Changes to a minibinder against a bacterial Zn-ribbon OB-fold protein

The surface covered by the binder was a stretch of strands and flanking loops on a bacterial Zn-ribbon domain-containing OB-fold protein. It mixed aromatic and aliphatic side chains with prolines and a few basic residues. All structures and binding effects described here were predicted by computation, and none should be taken as an experimental finding.

Target sequence: MTNSSKTLKNEKNQDWILIQPGLFDFPVEEGQYPALLANRCTSCGRSFFPKRTLCPHCFEQGEMEDIALDRRGVIYVCTVVHIPSPAGIKAPYSYGYVDIPANSIRVFALFTGGDPYSFQSGQEVELVLEPIKKEQQGQQIIGYKFKPLS

Starting binder sequence: GLEEALEELERLAEENEEFKIPAKEIIEELSSADNPREKAAFLADNYPDARLQYLFFGSEEAAERLEKIYAKLFAELNKEENQ

Folding the sequences together gives this model.
Amino acid sequence: MTNSSKTLKNEKNQDWILIQPGLFDFPVEEGQYPALLANRCTSCGRSFFPKRTLCPHCFEQGEMEDIALDRRGVIYVCTVVHIPSPAGIKAPYSYGYVDIPANSIRVFALFTGGDPYSFQSGQEVELVLEPIKKEQQGQQIIGYKFKPLS
Amino acid sequence: GLEEALEELERLAEENEEFKIPAKEIIEELSSADNPREKAAFLADNYPDARLQYLFFGSEEAAERLEKIYAKLFAELNKEENQ
């Protein structure tokens, strides 16, 4: 059976894999910021992340337009998990949801860049890309997180 | 069919209780709604977040199972909508 995971290799890091291709823009040039990749239904104007192939509200096919989400957000809700995840994320860790006001959307997020107990609703945060877990062969799997706004 | 895919989802959720797969909520919602579009909209709203949580917290195998199950669910609902 062919492994459906795609291995991404580049000149900077041959030991890592994106958690999902097309989920976020991974900048390869200095001065560029990462971005979550979403889309918007041109009929109803709703934005979706992760991308939808079909608008769940319009079905009769408003065209889905690709957009990049703003990197700044505000924590909507967060919680601390006290046991390690099956993927090996060490406890304690914090996750929840982040509002991105520029795009009127709410996204799932892991939090980083501070004590897991220090995050709170209303806190300003910014997008970062970090290792989330490792594969069996030791390759790092890169995902997105949010950290306190600098 | 649809019933089989829902049973697979329930088993996956039971095997992975630490993840937020609302299998019972999904089963209830799909059972109570009469409109295939409402069912499909609920799944389309639910699936990407469930998949992200499985990718972040779970194994690649669990995420692949989830993806296959949802593909079956969407396929079965598409058949109903086109009838």

The 83-residue binder met this surface with its third helix. Its Ala44 and Pro48 lay along the target loop running from Pro50 to Pro56, while its Leu52, Gln53, Phe56 and Phe57 gathered around the target's Phe108. Each variant was built on and compared with the template, meaning the best design up to that point.

The first variant changed the binder's phenylalanine 57 to tyrosine. The phenylalanine sat among the target's Ser85, Ile89, Tyr93, Tyr95, Phe108 and Leu110, with a backbone hydrogen bond to Ala87. Predicted affinity decreased. The variant could not be placed reliably on the target, so its contacts were uncertain, but this largely nonpolar pocket may have had neither room nor a partner for a hydroxyl.

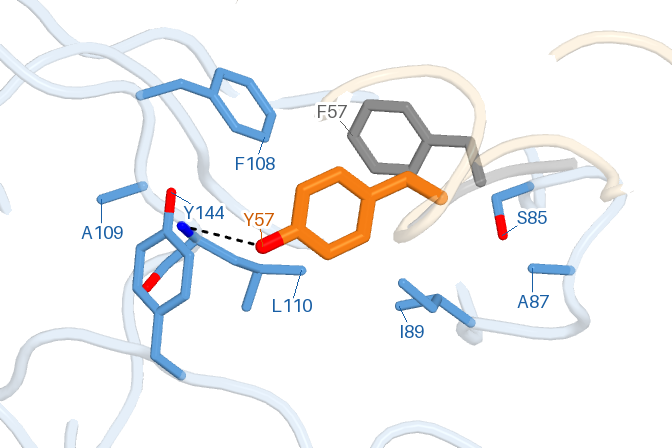
Phenylalanine 57 to tyrosine near the target's Ile89, Phe108 and Leu110, with the old side chain gray, the new one orange and target residues blue. These views use one predicted model apiece and draw its polar contacts as dashes; a bond that most other predictions lack is treated as absent in the text.

On the same helix, tyrosine 54 was changed to phenylalanine. The tyrosine only grazed the target's Lys133, and predicted affinity held about level. Phe54 made no lasting contact, and the binder's Leu52 and Leu55 lost some packing at no evident cost. The hydroxyl appeared dispensable.

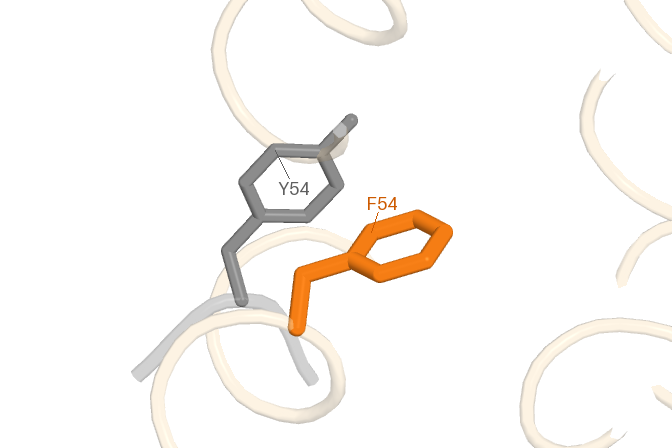
Tyrosine 54 to phenylalanine, with no target residue close enough to draw.

Next came glutamate 18 to histidine, at a second-helix position with no stable hold on the target. Predicted affinity increased greatly. His18 rested against the target's Val81, Tyr93 and Tyr95 and hydrogen-bonded to Tyr93. The binder's Phe56 also gained a backbone hydrogen bond to the target's Lys133, while Phe57 lost its bond to Ala87. A ring probably suited this hydrophobic patch better than a carboxylate, which is costly to bury. This variant became the template.

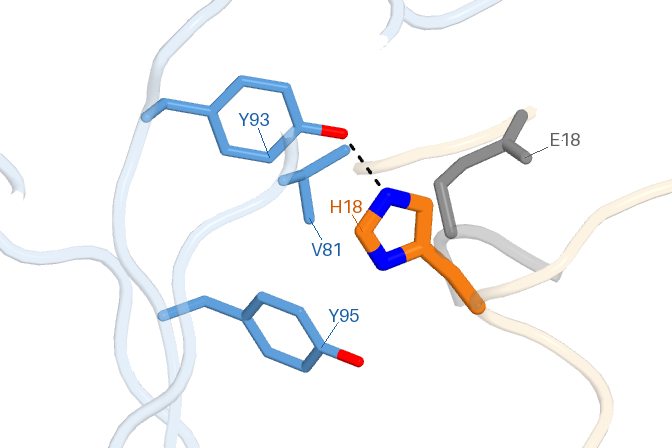
Glutamate 18 to histidine beside the target's Val81, Tyr93 and Tyr95, with the old binder overlaid on the new pose.

Proline 22, also in the second helix and without a lasting target contact, was changed to alanine. A large decrease in predicted affinity followed. Ala22 brushed the target's Tyr97, and the binder's Phe57 regained contacts with Ser85 and Ala87, but His18 lost Val81 and its hydrogen bond to Tyr93. The proline may have shaped the helix in a way that presented residue 18 to the target.

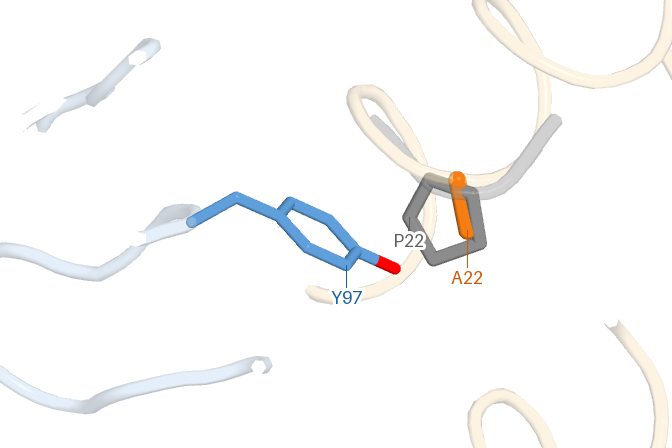
Proline 22 to alanine near the target's Tyr97, with the old binder overlaid on the new pose.

In the third helix, phenylalanine 42 to isoleucine replaced a residue that did not consistently touch the target. Predicted affinity increased. Ile42 stayed off the interface too, so the contacts offered no explanation, though packing within the binder might have improved. The change joined His18 in the template.

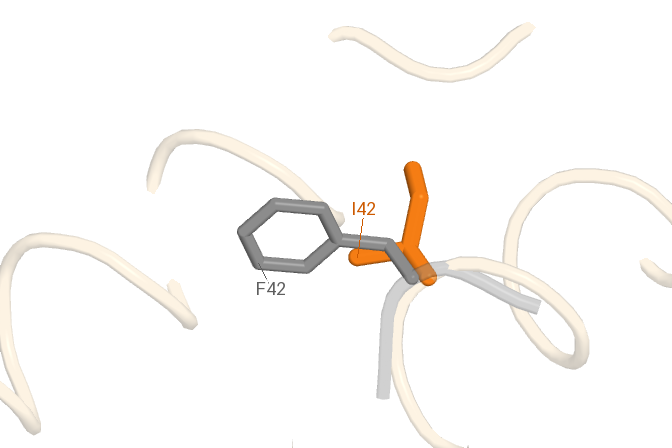
Phenylalanine 42 to isoleucine, with no target residue within drawing range.

Proline 22 to alanine was then tried on this template, where the proline still lay clear of the target. Predicted affinity decreased, though less steeply than before. Ala22 made no lasting contact. The binder's Ala41 lost the target's Phe59, and Ala44 replaced Asp45 against the target's Pro56. Both results suggested that the proline acted indirectly, through the binder's shape.

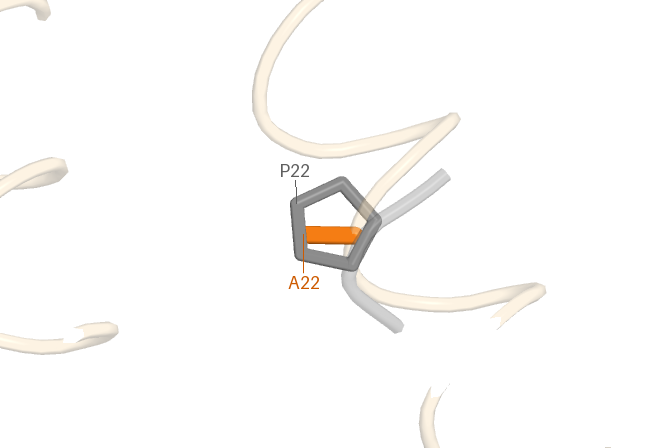
Proline 22 to alanine in the Ile42 template, with no target residue near enough to show.

One variant combined glutamate 17 to proline in the second helix with serine 59 to aspartate in the loop after the third. Neither original residue had a regular target partner. Predicted affinity decreased sharply. The new residues found no partners either. The binder's Arg37 gained a salt bridge to the target's Glu60, but His18 shifted from Tyr95 toward Ser85 and Phe56 lost its hydrogen bond to Lys133. The pose seemed disturbed, and this variant could not show which change was responsible.

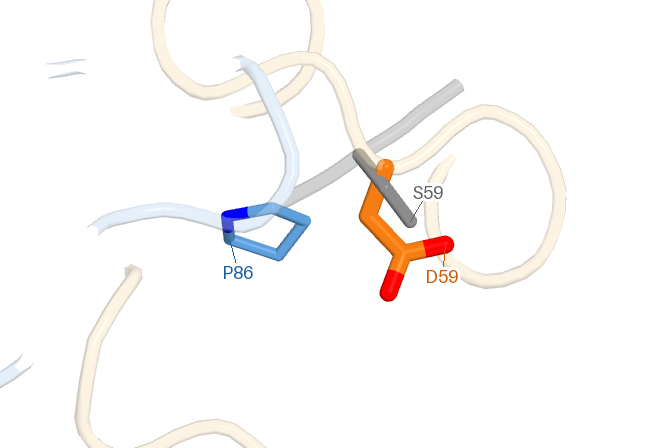
Serine 59 to aspartate near the target's Pro86, with the old binder overlaid on the new pose.

Alanine 44, a third-helix residue by then only lightly touching the target's Arg52, was changed to leucine. The result was a decrease in predicted affinity. Leu44 reached the target's Pro56 and made a backbone hydrogen bond to Arg52. However, the binder's His18 lost its bond to Tyr93, and Phe56 and Gly58 lost theirs to Lys133. The extra bulk may have shifted the helix, trading distant contacts for local ones.

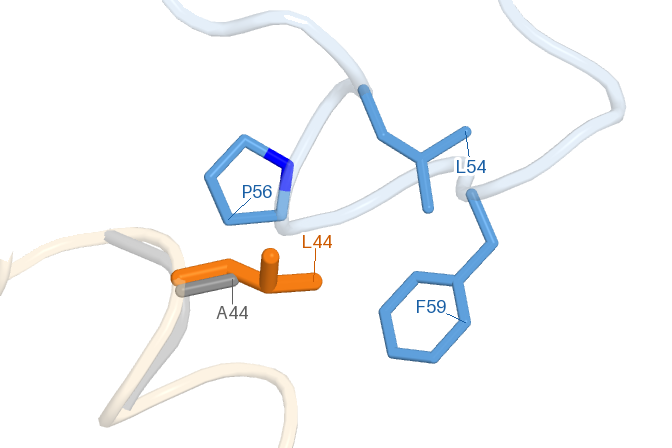
Alanine 44 to leucine beside the target's Leu54, Pro56 and Phe59.

Glutamine 53 to alanine shortened a third-helix side chain that hydrogen-bonded to the target's Tyr97 and lay against Phe108. Predicted affinity decreased by a wide margin. Ala53 could not bond to Tyr97 and scarcely reached Phe108, and the binder's backbone bonds to Lys133 disappeared. Glutamine probably served twice over, filling space at the center of the interface and supplying a polar partner for the tyrosine hydroxyl.

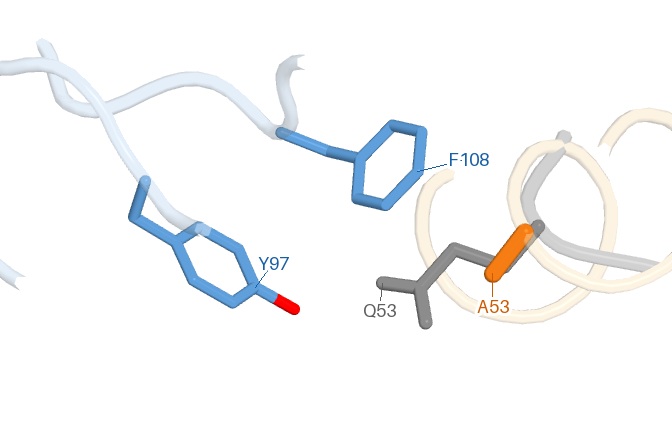
Glutamine 53 to alanine beside the target's Tyr97 and Phe108.

Alanine 44 to leucine was next paired with aspartate 49 to threonine, further along the same helix. The alanine skimmed the target's Arg52, and the aspartate its Phe49 and Pro50. Predicted affinity increased. Leu44 settled against the target's Pro56 and Phe59, while Thr49 lightly touched Phe49, Pro50, Arg52 and Phe108. The binder's Asn16 picked up the target's Pro86, and Arg51 lost a hydrogen bond to Gln20. Since leucine alone had been unfavorable on this template, threonine apparently tipped the balance, perhaps by removing a charge from nonpolar surroundings. It was never tested without the leucine, and both changes were carried forward.

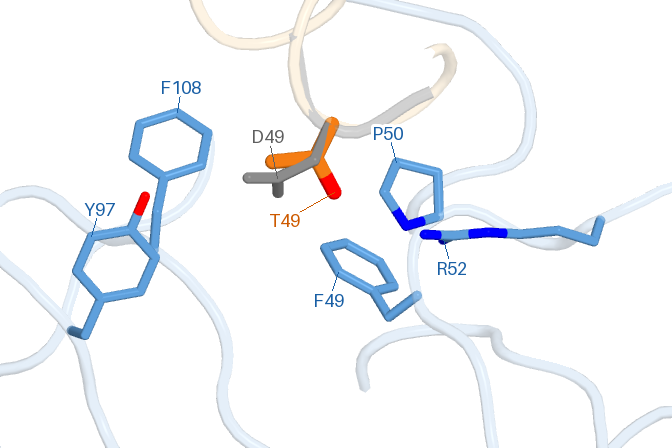
Aspartate 49 to threonine among the target's Phe49, Pro50, Arg52, Tyr97 and Phe108.

Glutamate 28 to arginine and serine 32 to glutamate were made together, at second-helix positions away from the interface. Predicted affinity was essentially unchanged. Neither new residue engaged the target, which probably explained why the altered charges were tolerated.

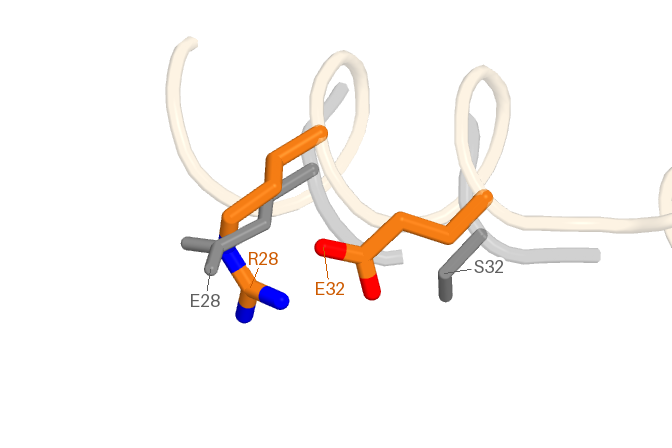
Glutamate 28 to arginine and serine 32 to glutamate, with no target residue close enough to draw.

Aspartate 45, in the third helix, was changed to isoleucine. It had formed a salt bridge and a backbone hydrogen bond with the target's Arg52 and leaned on Pro56. Predicted affinity stayed about the same. Ile45 kept the backbone bond and the Pro56 contact, and the binder's Leu44 added its own backbone bond to Arg52. The salt bridge therefore seemed to contribute little, or its loss was offset.

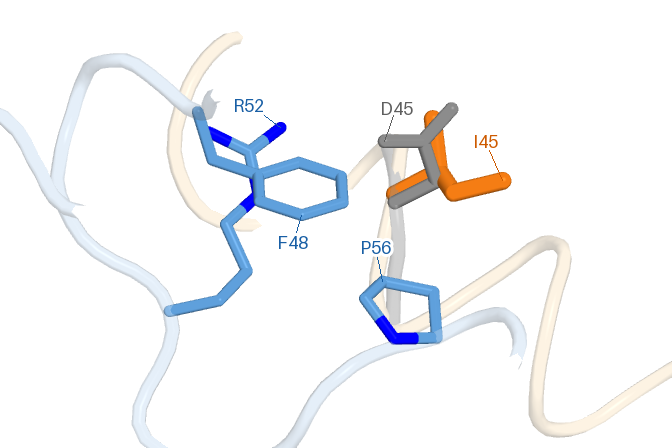
Aspartate 45 to isoleucine near the target's Phe48, Arg52 and Pro56.

Isoleucine 21 to leucine altered a second-helix residue with no persistent target contact. Little happened to predicted affinity. Leu21 also stayed off the target, although the binder's Leu44 now touched the target's Leu54. Exchanging similar aliphatic side chains presumably left the fold much as it was.

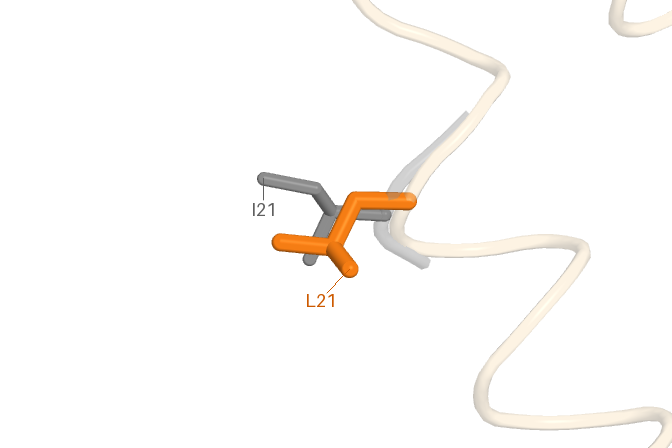
Isoleucine 21 to leucine, with no target residue within drawing range.

Histidine 18 was then changed to leucine. The histidine lay against the target's Val81 and Tyr95 and hydrogen-bonded to Tyr93. Predicted affinity remained comparable. Leu18 kept the Val81 and Tyr95 contacts without the hydrogen bond. Elsewhere, the binder's Arg51 regained its bond to Gln20, and its Glu60 approached the like-charged Glu135 of the target. The earlier gain at position 18 thus probably came from covering the patch with an uncharged side chain, with no strict need for a ring or a hydrogen bond.

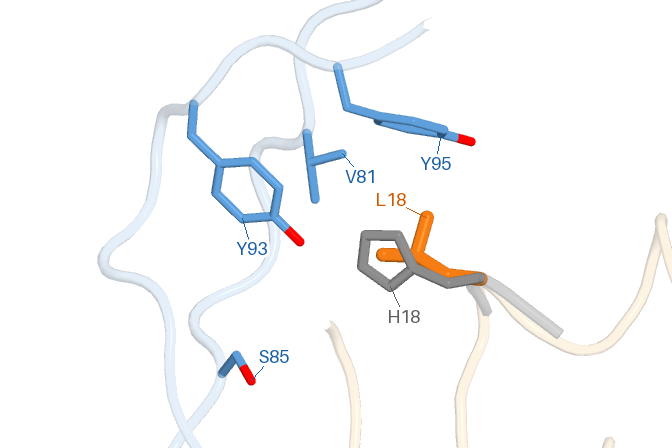
Histidine 18 to leucine beside the target's Val81, Ser85, Tyr93 and Tyr95.

Glutamate 28 to arginine was also made alone, again replacing a residue out of contact with the target. There was no clear shift in predicted affinity. Arg28 found no partner, and the binder's Phe57 lost a backbone hydrogen bond to the target's Ser85 without apparent penalty. Either charge seemed acceptable here.

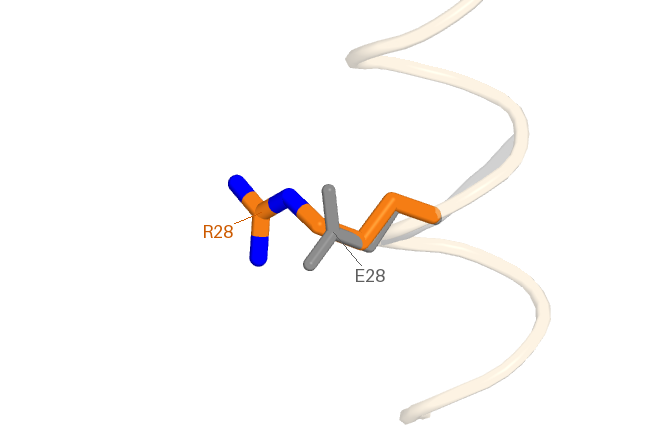
Glutamate 28 to arginine alone, with no target residue near enough to show.

Serine 59 to aspartate was tested by itself, at the binder loop position that had no settled target contact. Predicted affinity decreased steeply. Asp59 made no lasting contact either, so the interface did not explain the loss. An effect on the end of the third helix, just past Phe56, Phe57 and Gly58, was possible.

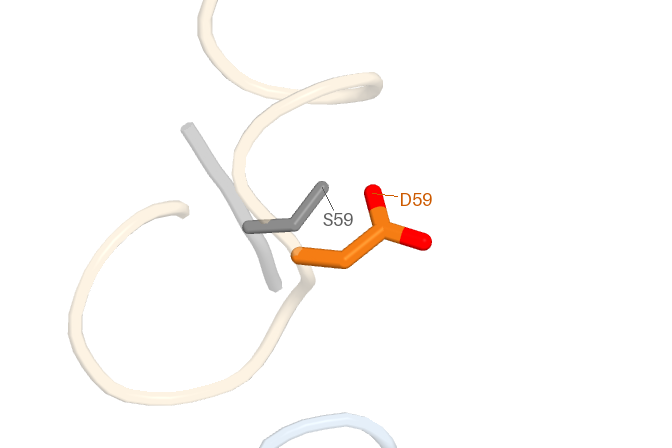
Serine 59 to aspartate alone, with no target residue close enough to draw.

Glutamate 17 to proline was likewise made singly, removing a side chain that did not regularly meet the target. Predicted affinity decreased. Pro17 stayed off the target, and the binder's Phe57 gained contacts with Ser85 and Ala87. But its Asn16 lost Pro86, and Phe56 and Gly58 lost their bonds to Lys133. Proline may have constrained the backbone awkwardly beside His18. Each change in the earlier pairing with Asp59 was therefore unfavorable on its own in this template.

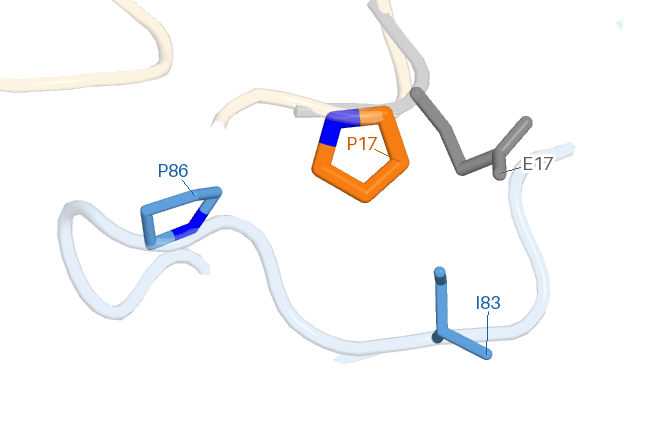
Glutamate 17 to proline near the target's Ile83 and Pro86.

The best design overall carried glutamate 18 to histidine, phenylalanine 42 to isoleucine, alanine 44 to leucine and aspartate 49 to threonine. Its predicted affinity was greatly increased over the starting binder's, and its interface was modelled with confidence.

Final binder sequence: GLEEALEELERLAEENEHFKIPAKEIIEELSSADNPREKAAILLDNYPTARLQYLFFGSEEAAERLEKIYAKLFAELNKEENQ

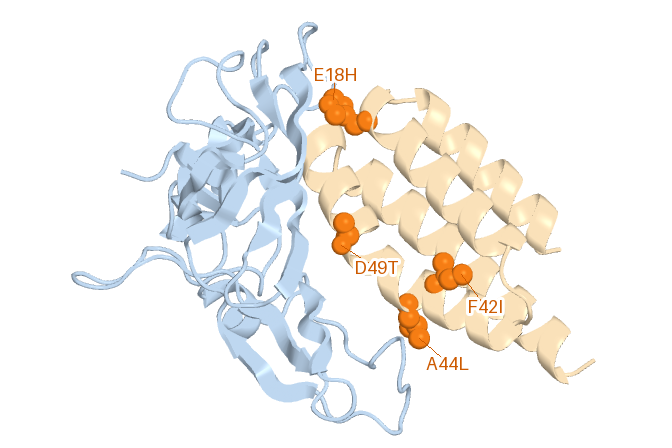
The whole final complex, with the target pale blue, the binder pale orange and the side chains that differ from the start as orange spheres.

For this target, the predictions favored a hydrophobic helix face over Phe108, Leu110 and their neighbors. The binder supplied it with Leu52, Leu55, Phe56 and Phe57, although only Phe57 was varied, and its backbone at 55, 56 and 58 hydrogen-bonded to the target's Lys133. Glutamine was favored at 53 to meet the target's Tyr97, and histidine or leucine at 18 to cover its Val81 and Tyr95. Leucine at 44, against the target's Pro56 and Phe59, helped only in company with threonine at 49. Away from the interface, Pro22, Ile42 and Ser59 were preferred, while the substitutions tried at 21, 28, 32, 45 and 54 made little difference. The predictions argued against tyrosine at 57, alanine at 22 or 53, glutamate at 18, proline at 17 and aspartate at 59.